User: What is the target, and where does the antibody sit on it?

Expert: It is a DUF6894 domain-containing protein from an unclassified Bosea, possibly just one domain. The site spans several strands, their adjoining loops and a short stretch of helix.

User: Here is the target sequence: MPHYFFMTRAGAAVSDGIDPVELPDDGTALAEAIRSLGEMAKDELPLGVREISVTVRTAQGKTIYDARLAISVTSRSD

And here is the starting antibody Fv: VH: EVQLVESGGGLVKPGGSLRLSCAASGYSINSFYMHWVRQAPGKGLEWIGYIRPSKGKTHYNEKFKTRFTISVDKAKNSAYLQMNSLRAEDTAVYYCTRQGEGESGFAYWGQGTLVTVSS VL: DIQMTQSPSSLSASVGDRVTITCRASEDINNYLAWYQQKPGKVPKLLIYDASTLETGVPSRFSGTGSGTDYTLTISSLQPEDVATYFCQQGYYSPSTFGQGTKLEIK

Expert: Numbering runs sequentially along each chain. All structures and outcomes here are computed predictions, with no experimental check. Each trial is compared with the template, the best design so far.

User: What does heavy-chain S104->G do?

Expert: It comes out behind in the prediction, so the template stays. The serine only grazes target R9, G11 and A12, and glycine makes no stable contact. Heavy-chain E103 gains contacts with target G11, V49 and R50, but heavy-chain E101 loses its salt bridge to R50. Glycine's flexibility may let the loop rearrange at a net cost.

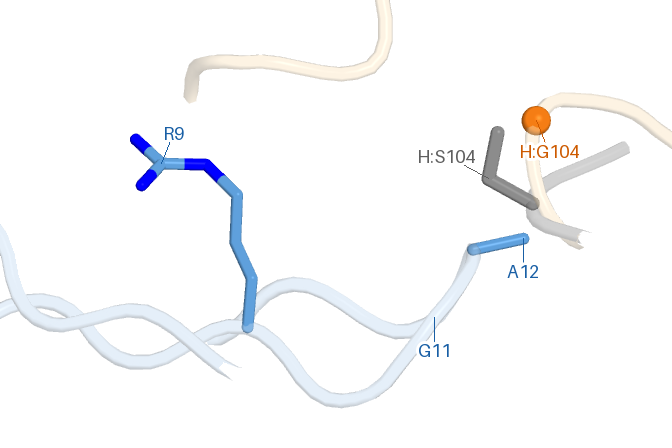
Heavy-chain S104->G beside target R9, G11 and A12, with the old side chain gray, the new one orange and target residues blue. The close-ups each come from a single predicted structure, whose polar contacts are dashed; the description keeps to bonds found in a majority of the models.

User: How about light-chain Y93->F?

Expert: The calculation favors it, and it becomes the template. Phenylalanine keeps the ring's packing against target M7 and R57 while giving up the hydrogen bond to T63. That bond may not repay the cost of taking the hydroxyl out of water.

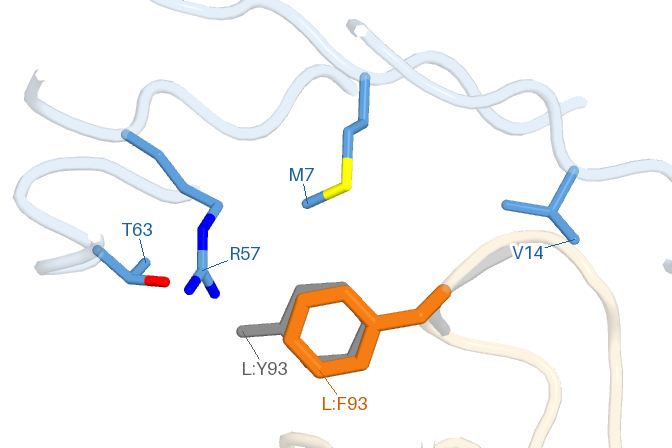
Light-chain Y93->F with target M7, V14, R57 and T63.

User: And heavy-chain F106->Y?

Expert: Computed binding is essentially unchanged, and the template stays. Either ring rests against target A12, and the hydroxyl finds no target partner. Light-chain D50 no longer lies close to the like-charged target E51, but that brings no evident gain.

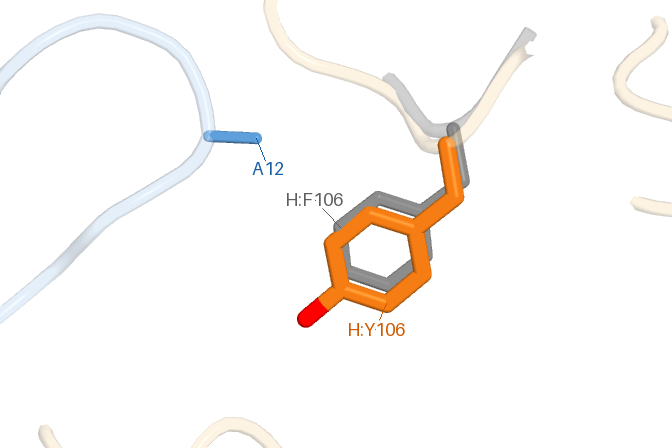
Heavy-chain F106->Y next to target A12.

User: What happens with light-chain Y92->V?

Expert: Computed binding goes down, and the mutation is dropped. The tyrosine lies against target R9, T55 and D66, hydrogen-bonding to D66 and, through its backbone, to R9. Valine only brushes R9 and V14, apparently too short to span this surface. The heavy chain gains some contacts but loses those with target G48 and R50.

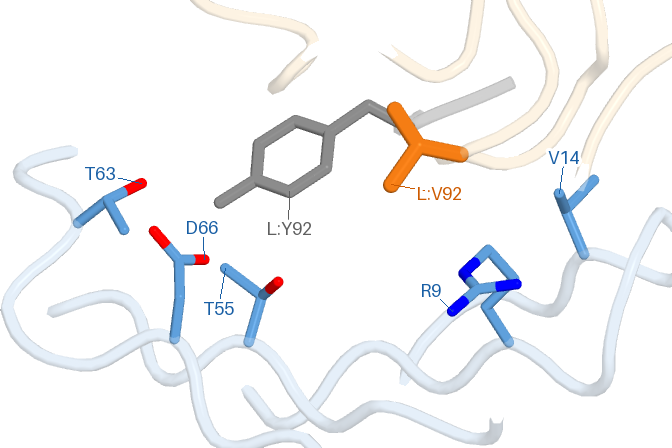
Light-chain Y92->V among target R9, V14, T55, T63 and D66.

User: What about heavy-chain E103->D + light-chain N30->S?

Expert: The pair is disfavored by the calculation and is not kept. Serine loses the asparagine's hydrogen bond to target D66, while heavy-chain position 103 has only marginal contact before and after. Heavy-chain E101 and G102 also lose their bonds to target R50 and G48. Either shortened side chain could be responsible.

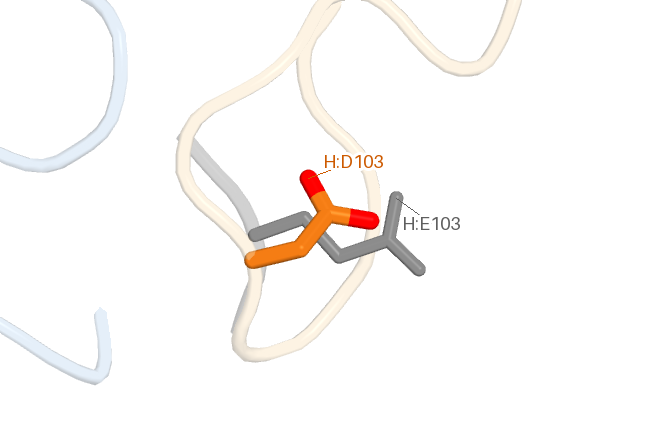
Heavy-chain E103->D, with no target residue near enough to be drawn.

User: How does heavy-chain E101->P + light-chain S94->T fare?

Expert: It comes out far behind in the prediction, leaving the template in place. Proline gives up the glutamate's salt bridge with target R50 and most of its contact with G48, and may constrain the loop. Threonine keeps the serine's contacts with target V14, S15 and D16. The visible losses are at the proline, but the two effects cannot be separated.

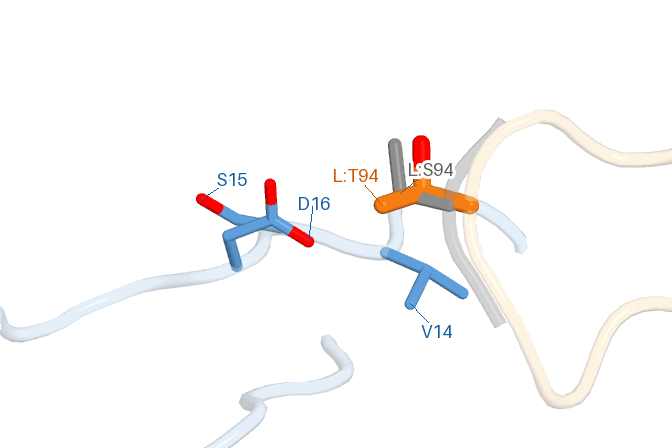
Light-chain S94->T against target V14, S15 and D16.

User: And light-chain S94->Q alone?

Expert: Computed binding falls sharply, so it is discarded. Serine fits against target V14, S15 and D16, whereas the glutamine variant cannot be placed reliably on the target. There may be room here only for a small side chain.

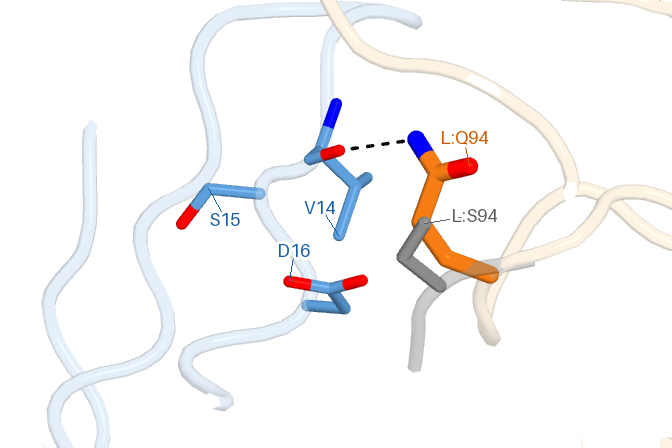
Light-chain S94->Q with target V14, S15 and D16.

User: What does light-chain F93->H give?

Expert: It comes out about level in the prediction, and phenylalanine stays. Histidine keeps the contact with target M7 but loses that with R57. A smaller, more polar ring is tolerated, which suggests that covering M7 matters more than reaching R57.

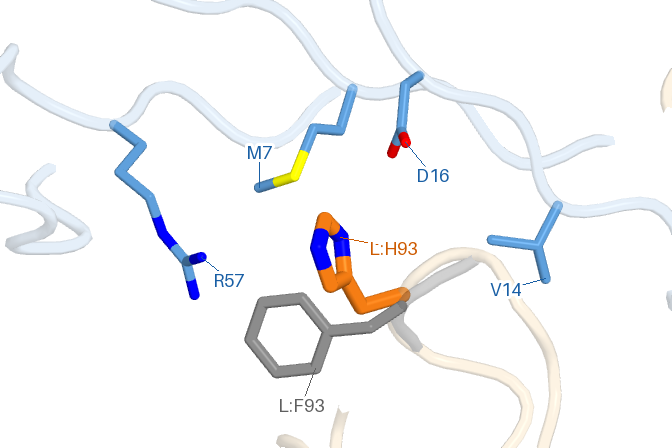
Light-chain F93->H near target M7, V14, D16 and R57.

User: What about heavy-chain S31->D + heavy-chain F106->Y + light-chain G91->R?

Expert: Computed binding goes up, and all three enter the template. Heavy-chain position 31 goes from grazing target L47 and G48 to a backbone-to-backbone hydrogen bond with G48. The arginine hydrogen-bonds to the backbone of target G11, where glycine only skimmed R9 and V14. The tyrosine keeps the contact with target A12. Elsewhere, heavy-chain Y33 gains target V49, and heavy-chain R52 loses its bond to the target D43 backbone. Since the tyrosine alone is neutral, the other mutations probably matter more, though neither is isolated.

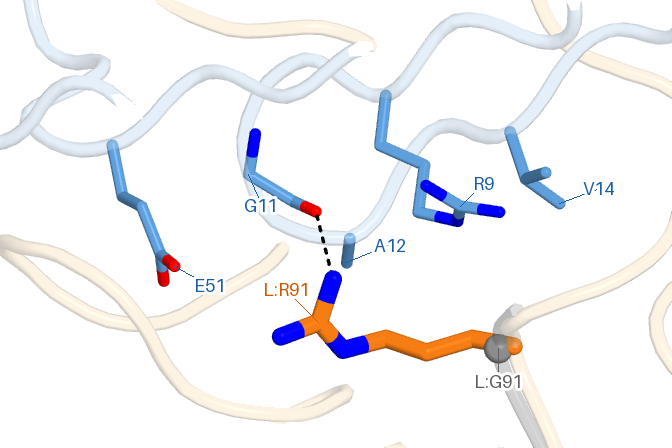
Light-chain G91->R among target R9, G11, A12, V14 and E51.

User: How does heavy-chain Y50->H + light-chain Y92->F + light-chain F93->Y do?

Expert: The calculation strongly disfavors it, and the template stands. No dependable binding arrangement emerges, so only the old contacts offer clues. Heavy-chain Y50 covers target A13 and V14 and bonds to the V14 backbone, which histidine may not reach. Light-chain F92 lacks the hydroxyl for bonding to target D66, and light-chain Y93 reverses a favored mutation. Any of these could contribute.

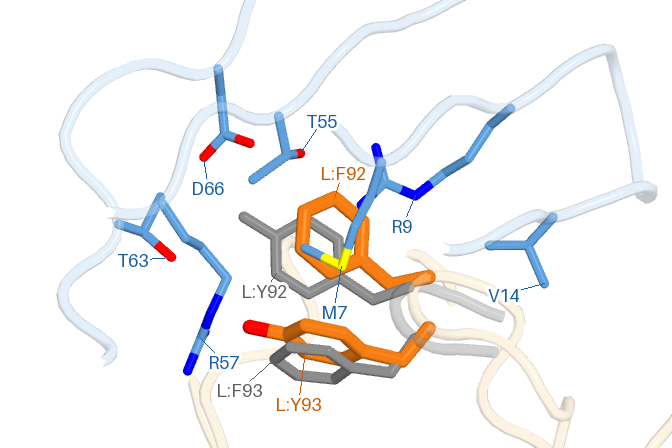
Light-chain Y92->F + F93->Y laid onto the template's pose, with target M7, R9, V14, T55, R57, T63 and D66.

User: And heavy-chain Y33->F?

Expert: This falls far behind in the prediction and is left out. The tyrosine nestles against target A10, A13, E44 and V49 and hydrogen-bonds to E44. With phenylalanine, the model finds no convincing placement. Only the hydroxyl is removed, so its bond to the charged carboxylate is probably a key anchor.

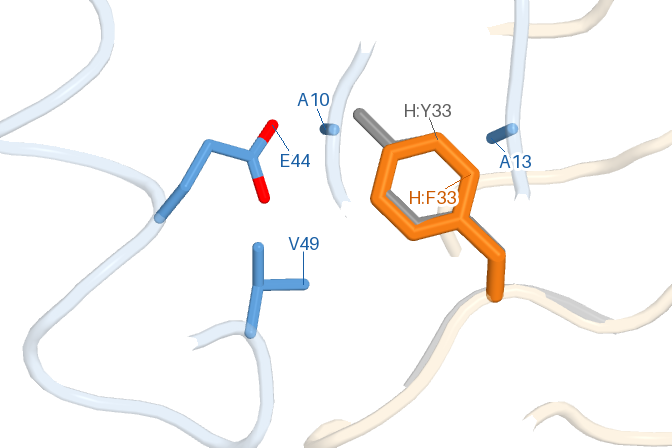
Heavy-chain Y33->F overlaid on the template's pose, beside target A10, A13, E44 and V49.

User: What comes of heavy-chain S104->G + light-chain R91->I?

Expert: The pair comes out ahead in the prediction and forms the new template. Isoleucine trades the arginine's bond to target G11 for nonpolar packing on A12. Glycine loses the serine's faint touch on A12, while neighboring heavy-chain E103 settles against target G11 and V49 and forms a backbone-to-backbone bond with A12. Light-chain Y32 loses its bond to target S53, and light-chain D50 is no longer near target E51. The glycine alone is disfavored in an earlier template, so its effect may depend on its surroundings, or isoleucine may supply the gain.

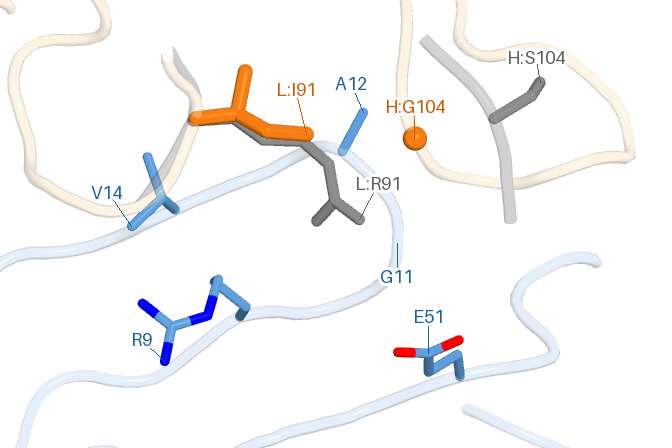
Light-chain R91->I + heavy-chain S104->G with target R9, G11, A12, V14 and E51.

User: What about heavy-chain F32->S + heavy-chain E103->Y?

Expert: Computed binding drops steeply, and neither is kept. Serine loses the phenylalanine's contact with target G48. The glutamate lies along target G11, V49 and R50, bonding to the backbone of A12, R50 and E51, whereas tyrosine merely leans on R50 and E51. Heavy-chain Q99 gains contacts, but heavy-chain D31 and Y50 lose their bonds to target G48 and V14. This trial cannot apportion the cost.

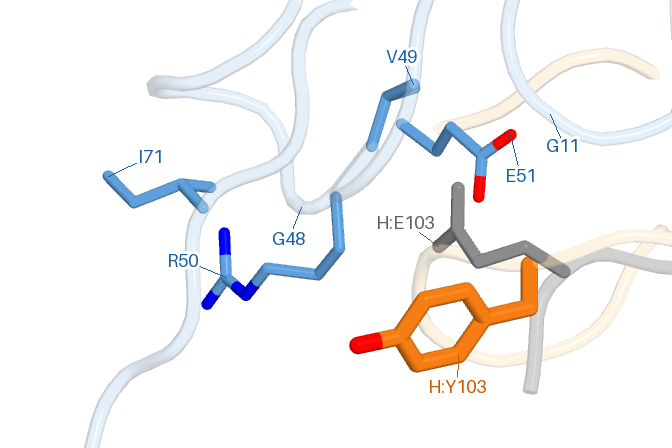
Heavy-chain E103->Y near target G11, G48, V49, R50, E51 and I71.

User: How about heavy-chain Q99->L + light-chain Y92->A?

Expert: It is heavily disfavored by the calculation, so the template holds. The variant has no trustworthy placement. Leucine cannot reproduce the glutamine's hydrogen bond to the target A12 backbone, and alanine removes the ring lying against target R9 and D66. That fits the earlier valine result, though either mutation may contribute.

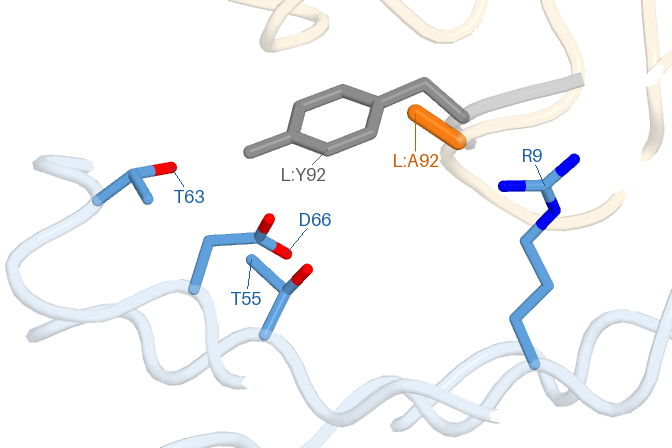
Light-chain Y92->A with target R9, T55, T63 and D66.

User: What does heavy-chain Y50->K do?

Expert: The prediction puts it far behind, and tyrosine stays. The ring's packing on target A13 and V14 and the bond to the V14 backbone give way to an unresolved complex. A flexible, charged lysine is probably a poor cover for this small nonpolar patch.

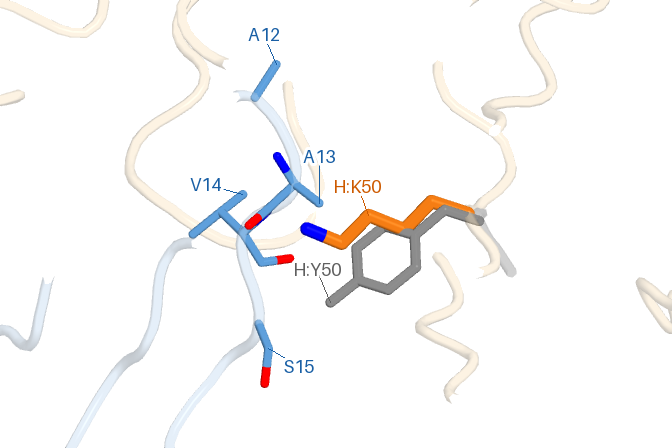
Heavy-chain Y50->K laid onto the template's pose, near target A12, A13, V14 and S15.

User: And heavy-chain E103->Y by itself?

Expert: Computed binding goes down a long way, and the template is unchanged. Tyrosine touches target G11 and E51 but makes none of the glutamate's hydrogen bonds. Light-chain Y32 regains its bond to target S53, while heavy-chain Y50 loses its bond to V14. This mutation suffices for a large predicted loss, probably because a bulky ring cannot accept bonds from the target backbone as the carboxylate does.

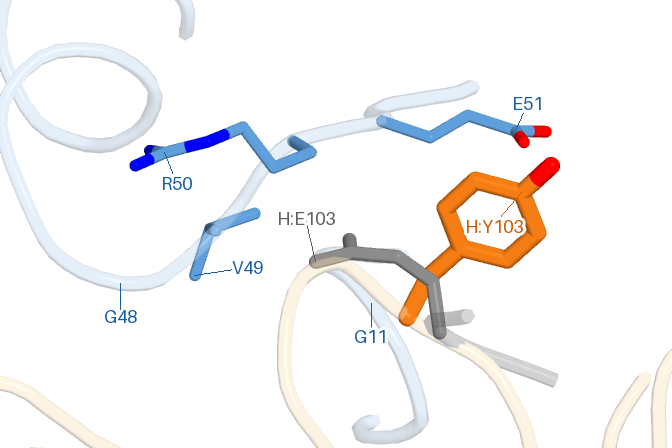
Heavy-chain E103->Y with target G11, G48, V49, R50 and E51.

User: Which design is best overall?

Expert: The template carrying heavy-chain S31->D + S104->G + F106->Y and light-chain G91->I + Y93->F. It comes out far ahead of the start in the prediction, with a confidently modelled interface.

Its sequence is: VH: EVQLVESGGGLVKPGGSLRLSCAASGYSINDFYMHWVRQAPGKGLEWIGYIRPSKGKTHYNEKFKTRFTISVDKAKNSAYLQMNSLRAEDTAVYYCTRQGEGEGGYAYWGQGTLVTVSS VL: DIQMTQSPSSLSASVGDRVTITCRASEDINNYLAWYQQKPGKVPKLLIYDASTLETGVPSRFSGTGSGTDYTLTISSLQPEDVATYFCQQIYFSPSTFGQGTKLEIK

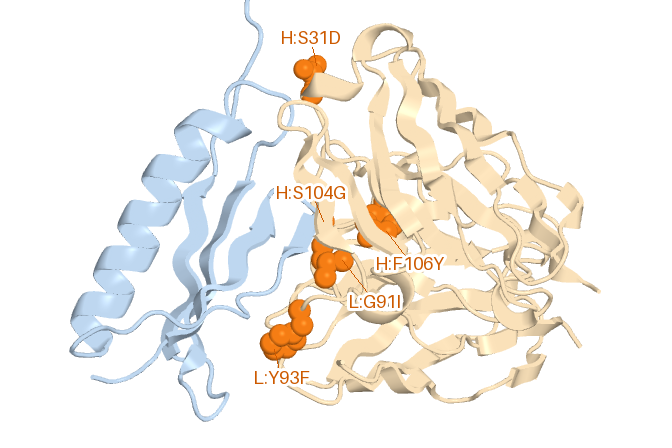
The whole final complex, with the target pale blue, the antibody pale orange and side chains that differ from the start as orange spheres.

User: So what does this target want from a binder?

Expert: The predictions favor a close fit around the target stretch from R9 to D16, supported by polar anchors. In the heavy chain, that means Y33 with its hydroxyl on target E44, Y50 across target A13 and V14, and E103 bonding to the target backbone at R50 and E51. Heavy-chain R52 and K55 pair with target E44 and D43, though they are never varied.

In the light chain, they favor Y92 against target R9 and D66, phenylalanine or histidine at 93 over target M7, and a small residue at 94. Light-chain I91 on target A12 and heavy-chain D31 and G104 are favored only as parts of combinations, while heavy-chain 106 accepts phenylalanine or tyrosine.

The calculations argue against stripping the hydroxyl from heavy-chain Y33, putting lysine at heavy-chain 50 or tyrosine at heavy-chain 103, shrinking light-chain Y92, and lengthening light-chain S94 to glutamine.